# Antibody design against glyoxalase domain-containing protein 5

The target is glyoxalase domain-containing protein 5.

Target sequence: MIKRLDHLVLTVRDVQATCAFYTRYLQMELITFKGDRKALKFGQQKINLHQYGNEFEPKAHHPTPGSGDLCFITSEPIKLIQTRLESKGIRLEEGPVQRTGANGPILSIYFRDPDGNLLELSNEL

Starting antibody Fv, numbered sequentially along each chain: VH: QVQLVQSGAEVKKPGASVKVSCKASGYITVYDQIHWVRQAPGQGLEWMGWIYLTDGKPNYAQKVQGRVTMTADTSTSTAYMDLRSLRSDDTAVYYCARSYLYLVLSVWGQGTTVTVSS VL: DIVMTQTPLSLSVTPGQPASISCKSSQSVVDSDGYNLLYWYLQKPGQPPQLLIYEGSNRASGVPDRFSGSGSGTDFTLKISRVEAEDVGIYYCMQYLNLLGTFGQGTKVEIK

Structure prediction before any mutation:
Amino acid sequence: MIKRLDHLVLTVRDVQATCAFYTRYLQMELITFKGDRKALKFGQQKINLHQYGNEFEPKAHHPTPGSGDLCFITSEPIKLIQTRLESKGIRLEEGPVQRTGANGPILSIYFRDPDGNLLELSNEL
Amino acid sequence: QVQLVQSGAEVKKPGASVKVSCKASGYITVYDQIHWVRQAPGQGLEWMGWIYLTDGKPNYAQKVQGRVTMTADTSTSTAYMDLRSLRSDDTAVYYCARSYLYLVLSVWGQGTTVTVSS
Amino acid sequence: DIVMTQTPLSLSVTPGQPASISCKSSQSVVDSDGYNLLYWYLQKPGQPPQLLIYEGSNRASGVPDRFSGSGSGTDFTLKISRVEAEDVGIYYCMQYLNLLGTFGQGTKVEIK
């Protein structure tokens, strides 16, 4: 029945700031569609962006900036990512630390995006 | 749009301390850095350091370490620069400036004139 | 500390003519992702500085296209294609590698 998550939506306070953050620090691809709607593509999925207070319909009942808690799997070694992010002023909230992923154990680091969404980047172990 | 408003001019004697405030308005994120930059009369810009407005951890220029303390009050979105043991060559305009991600020193306060004279 | 050296320190320009300012760093200001962490500011008389160019070559919002930045690594240039009266002031370059900033000495630009 369900094959995969195709996309999710984040409602954000500043779409341009979110685009800059995810493209520069997470190396996601910026996509513009249906005129000027913005999305962030990675692998076989994307994150669509809604401007808080001017969301596209249909929308979540409670579109709330900062309510996201997302984990991304990467093949790049977490220690290299950590060093690179810290050199740019990103402060880790936790990690590296072992957690339980959907397909087995993972090694994770945690930090925030501009709206305070919790982001986890992980290597599968 | 973030704006920065600084405290008013100060006149101090050698050996005293001064504390300059910088209040940020608008939406503040965990990545808002407040930098301090000073400019002595007729001189260039001298970078002094920065602090995250939300977590209060400063990073100082090596030349000013030991006499300066940078702090932040997250409840009021205000950064402070406290300079101790003032000397006449600390006479300068003190600016605060905001960096956000890759936009470095993109917004500046109006400046605070500090005059140190006997 | 990374030392930033600007040349010339003073420049007198006839309105409508081009101007060029050099900024050289004592070591590379390129970060791990290949961005040049080099910035240009203008301080007009009696005003705080304002950002003109970020990361070597990108114009900040609202900056006229007569301003352009170029260069990489240790050698950077700011060009004004046609100087106008409102461009008078002191121009500074700054590097911000590893979260530690240093300014150049400044270049004063005057009209005739």
């Amino acid at each position: 029945m369900i094959k995969r998550l195709d996309h999710l939506v984040l409602t954000v306070r500043d779409v341009q700031a979110t685009c800059a953050f995810y493209t520069r620090y997470l190396q996601m691809e910026l996509i513009t569609f249906k005129g000027d709607r913005k999305a962030l593509k990675f692998g076989q999925q994307k994150i669509n962006l809604h401007q808080y207070g001017n969301e596209f319909e249909p929308k979540a009942h409670h579109p709330t900036p900062g309510s996201g808690d997302l984990c991304f799997i990467t093949s790049e070694p977490i220690k290299l990512i950590q060093t690179r992010l810290e050199s740019k002023g990103i402060r880790l909230e936790e990690g590296p630390v072992q957690r339980t992923g959907a397909n087995g154990p993972i090694l994770s680091i945690y930090f925030r995006d501009p709206d305070g969404n919790l982001l986890e980047l992980s290597n599968e172990l | 749009q973030v704006q920065l408003v600084q405290s008013g001019a100060e006149v101090k004697k050698p050996g005293a301390s001064v504390k300059v405030s910088c209040k940020a308005s608008g939406y503040i994120t965990v990545y808002d850095q407040i930098h301090w930059v000073r400019q002595a009369p007729g001189q260039g810009l001298e970078w002094m350091g920065w602090i995250y407005l939300t977590d209060g951890k400063p990073n100082y220029a090596q030349k000013v370490q030991g006499r300066v303390t940078m702090t932040a009050d997250t409840s009021t979105s205000t950064a402070y620069m406290d300079l101790r043991s003032l000397r006449s060559d600390d006479t300068a305009v003190y600016y605060c400036a905001r960096s956000y991600l890759y936009l470095v020193l993109s917004v500046w306060g109006q400046g605070t004139t500090v005059t140190v004279s006997s | 500390d990374i030392v930033m050296t600007q040349t010339p320190l003073s420049l007198s320009v006839t309105p409508g003519q081009p101007a060029s300012i050099s900024c050289k760093s004592s070591q590379s200001v390129v970060d791990s992702d290949g961005y040049n962490l080099l910035y240009w500011y203008l301080q007009k008389p009696g005003q705080p500085p304002q950002l003109l160019i970020y990361e070597g070559s990108n114009r900040a919002s609202g900056v006229p296209d007569r301003f352009s930045g170029s260069g990489s690594g240790t050698d950077f240039t700011l060009k004004i294609s046609r100087v106008e009266a409102e461009d008078v002031g002191i121009y500074y370059c700054m590097q911000y590698l590893n979260l530690l900033g240093t300014f150049g000495q400044g270049t004063k630009v005057e009209i005739k």

Every structure and outcome here reflects a computed view of the interface, and none comes from a laboratory measurement.

Round 1. Heavy T29S replaces a threonine that rests against target Pro114. With this swap in place, the binder is predicted to outbind the starting design. Ser29 hydrogen-bonds to the backbone of Pro114, perhaps because losing the methyl group lets the hydroxyl turn toward it. This design becomes the parent sequence, the base for further swaps.

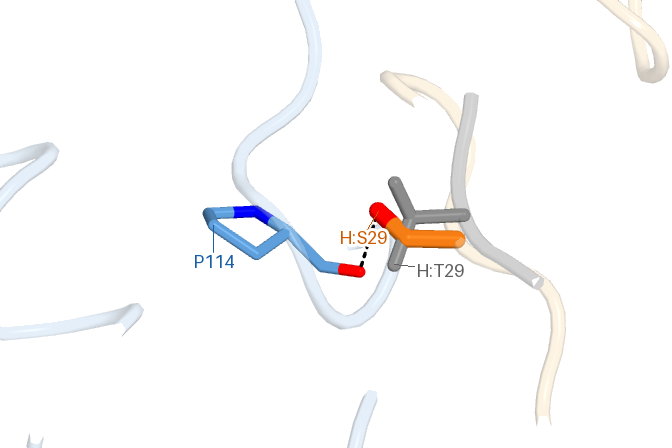
Heavy T29S beside target Pro114, with the old side chain in gray, the new one in orange and the target in blue. These views use one predicted model apiece and draw its polar contacts as dashes; some don't hold up in repeat predictions, and the text doesn't count them.

Round 2. Heavy T54V exchanges a hydroxyl for a methyl at a CDR-H2 position with no lasting target contact. According to the prediction, the swap makes the binder worse at holding the target. Val54 makes no stable contact either, but two hydrogen bonds disappear: heavy Ser29 to target Pro114, and the heavy Lys57 backbone to target Arg91. Threonine may help shape its loop, and it stays.

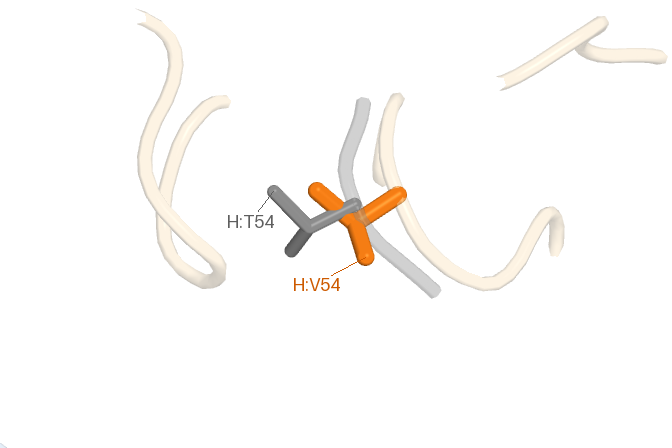
Heavy T54V, with no target residue near enough to draw.

Round 3. Heavy Y100K replaces a CDR-H3 tyrosine that lies against target Ala17. Introducing it leaves the predicted affinity about unchanged. Lys100 forms a salt bridge with target Asp14, while the CDR-H1 contacts around target Pro114 rearrange. The charge pair plausibly just offsets the lost packing, and the parent sequence stands.

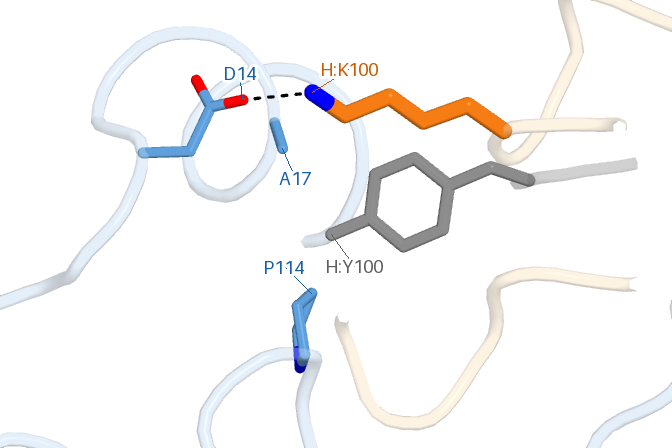
Heavy Y100K with target Asp14, Ala17 and Pro114.

Round 4. Heavy Y31N and heavy Y100K come together. Tyr31 touches target Phe21, Ile90, Arg112 and Asp113 and bonds to the Arg112 backbone, while Tyr100 touches target Ala17. With both in place, the modelled binder appears to outbind the parent sequence. Asn31 hydrogen-bonds to the backbones of target Arg91 and Arg112, heavy Tyr27 gains bonds to those of Pro114 and Asp115, and heavy Ser29 and Lys57 lose contacts. Lys100 holds nothing steadily and is neutral alone, so the gain probably comes from Asn31, whose small amide suits exposed backbone. Both swaps carry forward.

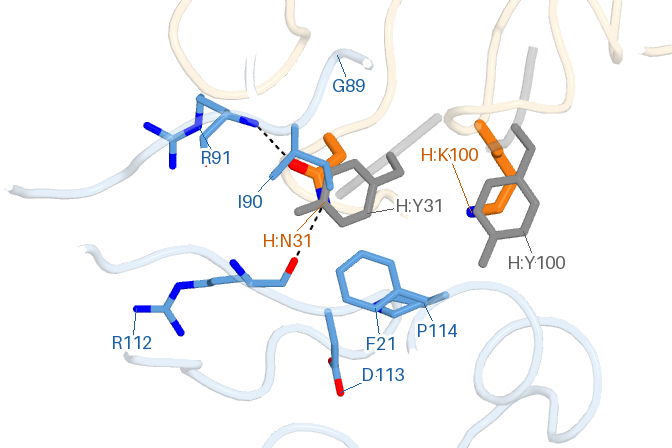
Heavy Y31N and Y100K with target residues including Phe21, Ile90, Arg91 and Arg112.

Round 5. Heavy Y27T is paired with heavy L101D. Tyr27 lies against target Arg13 and Asp115 and bonds to the backbone from Pro114 to Gly116; Leu101 sits among target Phe21, Tyr25, Gly89 and Ile90. The prediction has the pair making the binder far worse at holding the target. Thr27 loses contact, and Asp101 keeps only Tyr25, to which it hydrogen-bonds. Lost reach and a charge in a hydrophobic patch could both contribute. Neither swap is kept.

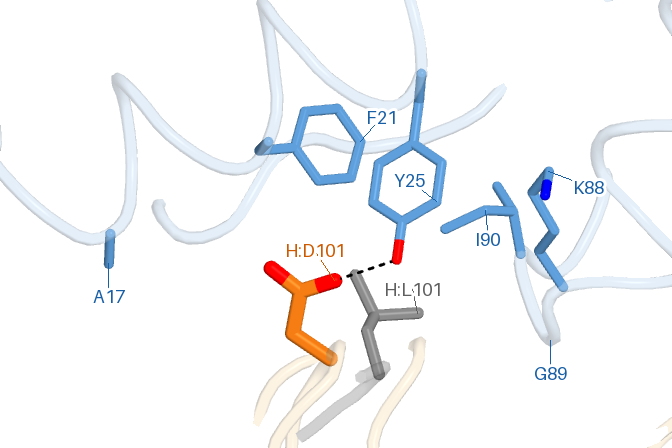
Heavy L101D with target residues including Phe21, Tyr25, Gly89 and Ile90.

Round 6. Light L99T changes a CDR-L3 leucine that covers target Ser87 and Gly89. Introducing it lowers the computed affinity. Thr99 only grazes the target from Glu86 to Gly89, and heavy Leu101 loses target Ile90. Threonine seems too short to fill the space at this helix end, so leucine stays.

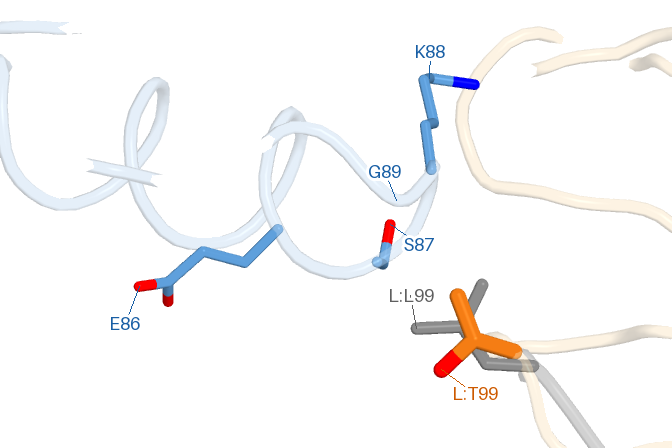
Light L99T with target Glu86, Ser87, Lys88 and Gly89.

Round 7. Heavy Y27A removes the tyrosine that spans target Arg13 and the loop from Pro114 to Gly116. With alanine there, the binder is expected to underperform the parent sequence. Ala27 has no persistent contact, which supports a need for the long, hydrogen-bonding side chain. The drop is smaller than in round 5, suggesting that L101D adds its own cost there. Tyrosine is retained.

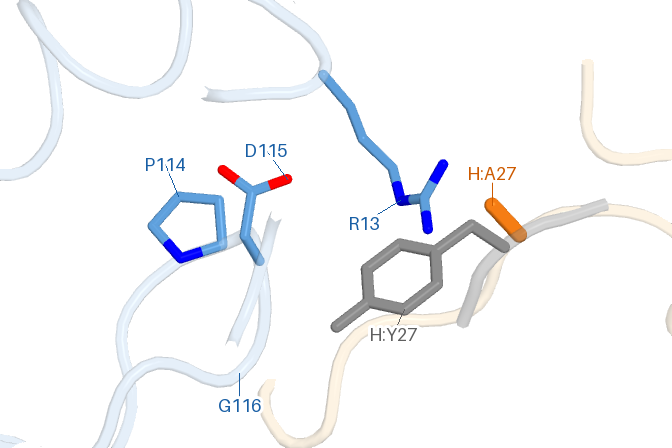
Heavy Y27A with target Arg13, Pro114, Asp115 and Gly116.

Round 8. Heavy V30P alters a CDR-H1 valine that leans on target Arg112. According to the prediction, it makes the binder better at holding the target. Pro30 meets target Pro114 and Gly116 as well as Arg112, and heavy Ser29 again touches Pro114 and bonds to its backbone. Proline restricts the backbone and may hold CDR-H1 in a shape that fits this target loop. The swap joins the parent sequence.

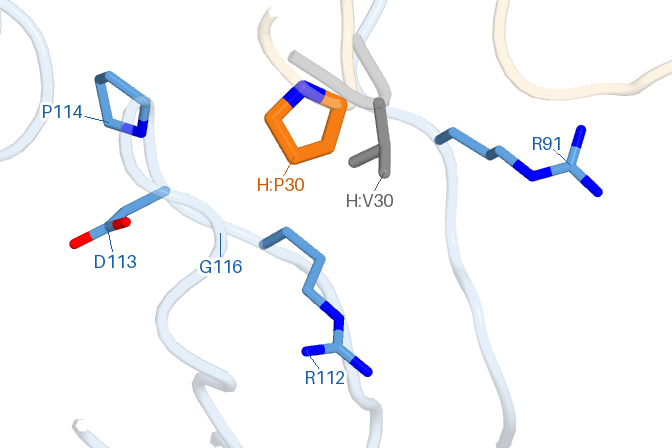
Heavy V30P with target residues including Arg112, Pro114 and Gly116.

Round 9. Heavy P30K puts lysine where proline meets target Arg112, Pro114 and Gly116. Introducing it sharply decreases the predicted affinity. Lys30 forms a salt bridge with target Glu93, but the proline's packing is gone, and heavy Tyr27 loses target Arg13 and both backbone bonds. One charge pair apparently cannot make up for a poorly seated loop. Proline stays.

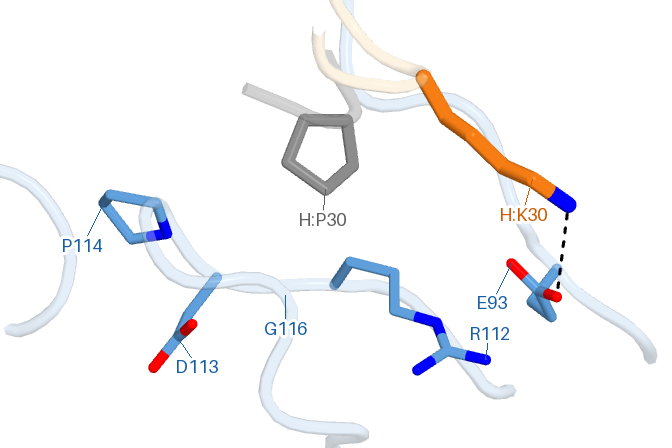
Heavy P30K with target residues including Glu93, Arg112 and Pro114.

Round 10. Heavy D55E lengthens a CDR-H2 acid that rests on target Arg91. With glutamate in place, the binder is predicted to roughly match the parent sequence. Glu55 keeps the contact and adds a salt bridge to Arg91, whose benefit may be spent on ordering a more flexible side chain. The swap is not adopted.

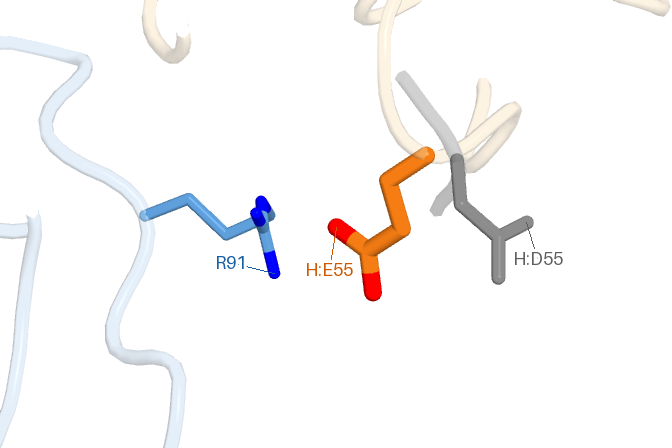
Heavy D55E with target Arg91.

Round 11. Light N36E adds a charge at a CDR-L1 position with no regular partner on the target. By the prediction, the binder is no better or worse at holding the target. Glu36 finds no partner either, which probably explains the lack of effect. The parent sequence is unchanged.

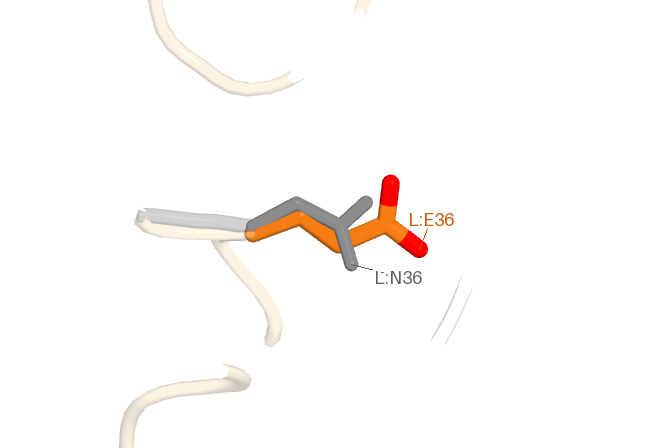
Light N36E, with no target residue within drawing range.

Round 12. Heavy P30R accompanies light S32T. Pro30 fits against target Arg112, Pro114 and Gly116, while Ser32 brushes target Arg84 and Lys88. Introducing the pair greatly reduces the modelled affinity. Arg30 pairs with target Glu93 but comes close to the like charge of Arg91, and heavy Ser29 loses its bond to target Pro114. Thr32 just skims Arg84. Round 9 makes the loss of proline the likelier cause, although S32T is not tested alone. Both are dropped.

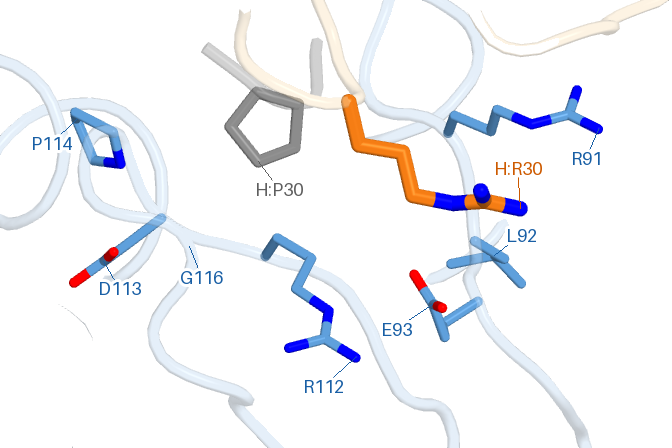
Heavy P30R with target residues including Arg91, Glu93 and Arg112.

Round 13. Heavy S29R comes with heavy Y102P. Ser29 bonds to target Pro114, and Tyr102 lies along target Ala20 and Arg24 on a helix. With both swaps in place, the binder is predicted to fall far short of the parent sequence. Arg29 preserves the serine's contacts, whereas Pro102 moves onto target Tyr25 and Gly89, and heavy Leu101 trades Tyr25 for Ala20. Heavy Tyr27 and Asn31 each lose a contact, while heavy Gln33 and Lys100 gain polar ones. A displaced CDR-H3 may explain the drop, but the swaps cannot be separated. Neither is kept.

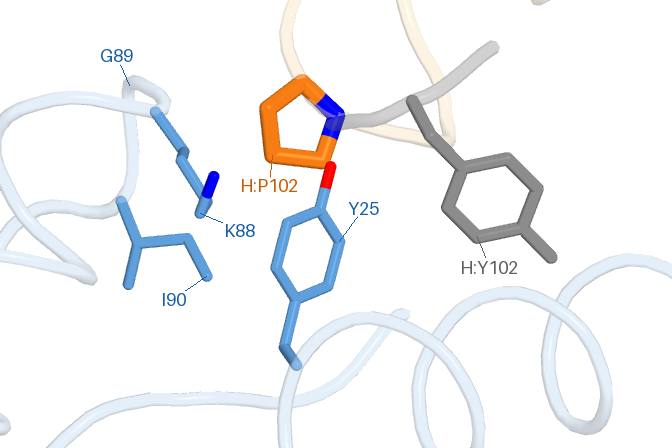
Heavy Y102P, with the old binder laid onto the new pose, near target Tyr25, Lys88, Gly89 and Ile90.

Round 14. Heavy Y27D puts an acid in place of the tyrosine that touches target Arg13 and Asp115 and bonds to the Pro114 and Asp115 backbone. According to the prediction, the binder holds the target less well. Asp27 makes no lasting contact, even with Arg13; heavy Ser29 loses target Pro114, and heavy Pro30 loses target Gly116. Like alanine and threonine, aspartate probably lacks the reach. The parent sequence stands.

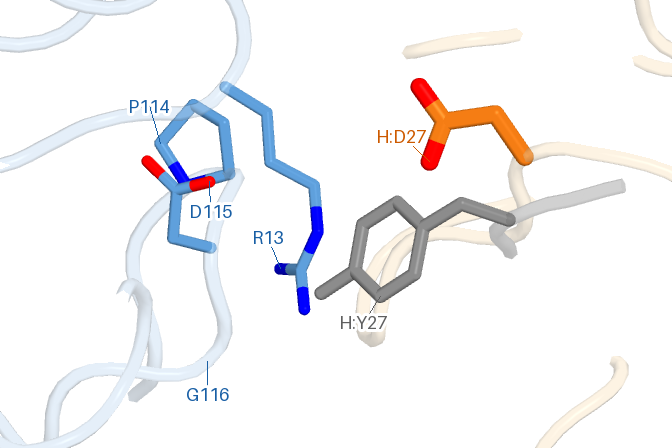
Heavy Y27D with target Arg13, Pro114, Asp115 and Gly116.

Round 15. Heavy Y27M is combined with heavy G56K. Tyr27 engages target Arg13, Pro114 and Asp115, while Gly56 has no consistent contact. Introducing the two cuts the predicted affinity steeply. Met27 reaches Arg13 but makes none of the backbone bonds, Lys56 finds no partner, and heavy Pro30 loses target Gly116. Replacing glycine might also strain CDR-H2, but the contacts do not explain the size of the drop. Both are discarded.

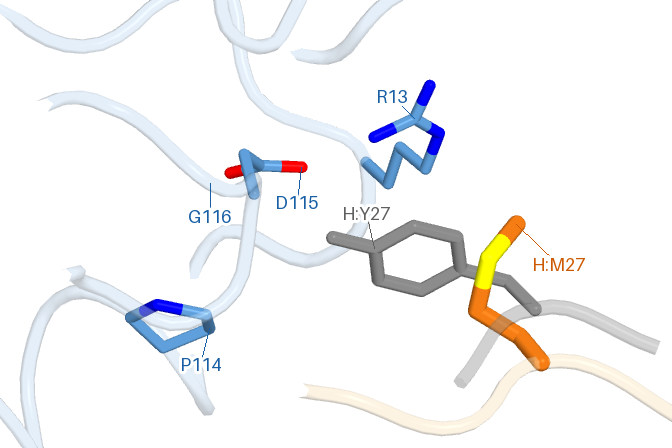
Heavy Y27M with target Arg13, Pro114, Asp115 and Gly116.

The best design is the one from round 8, carrying heavy T29S, V30P, Y31N and Y100K. It is predicted to bind far better than the starting design, and its interface is modelled with confidence.

Final sequence: VH: QVQLVQSGAEVKKPGASVKVSCKASGYISPNDQIHWVRQAPGQGLEWMGWIYLTDGKPNYAQKVQGRVTMTADTSTSTAYMDLRSLRSDDTAVYYCARSKLYLVLSVWGQGTTVTVSS VL: DIVMTQTPLSLSVTPGQPASISCKSSQSVVDSDGYNLLYWYLQKPGQPPQLLIYEGSNRASGVPDRFSGSGSGTDFTLKISRVEAEDVGIYYCMQYLNLLGTFGQGTKVEIK

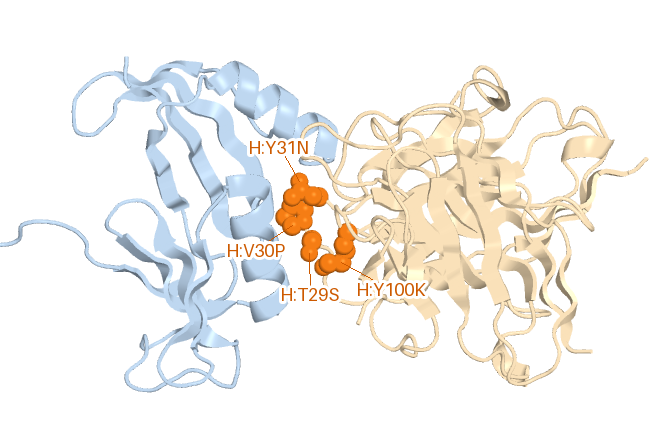
The whole final complex, with the target in pale blue, the binder in pale orange and side chains that differ from the start as orange spheres.

The predictions favor a CDR-H1 that fits closely against the target backbone from Arg112 to Gly116. On the heavy chain, that means tyrosine at 27 for reach and hydrogen bonding, small polar side chains at 29 and 31, and proline at 30. They also favor keeping leucine at light 99, over target Ser87 and Gly89, and threonine at heavy 54 despite its lack of direct contact. Heavy Leu101 against target Phe21 and Tyr25, and heavy Tyr102 against target Ala20 and Arg24, look worth preserving too, though that evidence comes from paired swaps.

Light Asp31 and Asp33 pair with target Lys88, light Tyr35 and Glu55 engage target Arg24, and heavy Tyr52 bonds to target Gly89. These contacts appear in both the starting and final models but are untested. The predictions argue against shortening heavy 27, putting long basic side chains at heavy 30 and, less certainly, placing a charge at heavy 101. New salt bridges to target Asp14, Arg91 or Glu93 bring no net predicted gain in these designs, so packing and backbone hydrogen bonds should not be traded for them.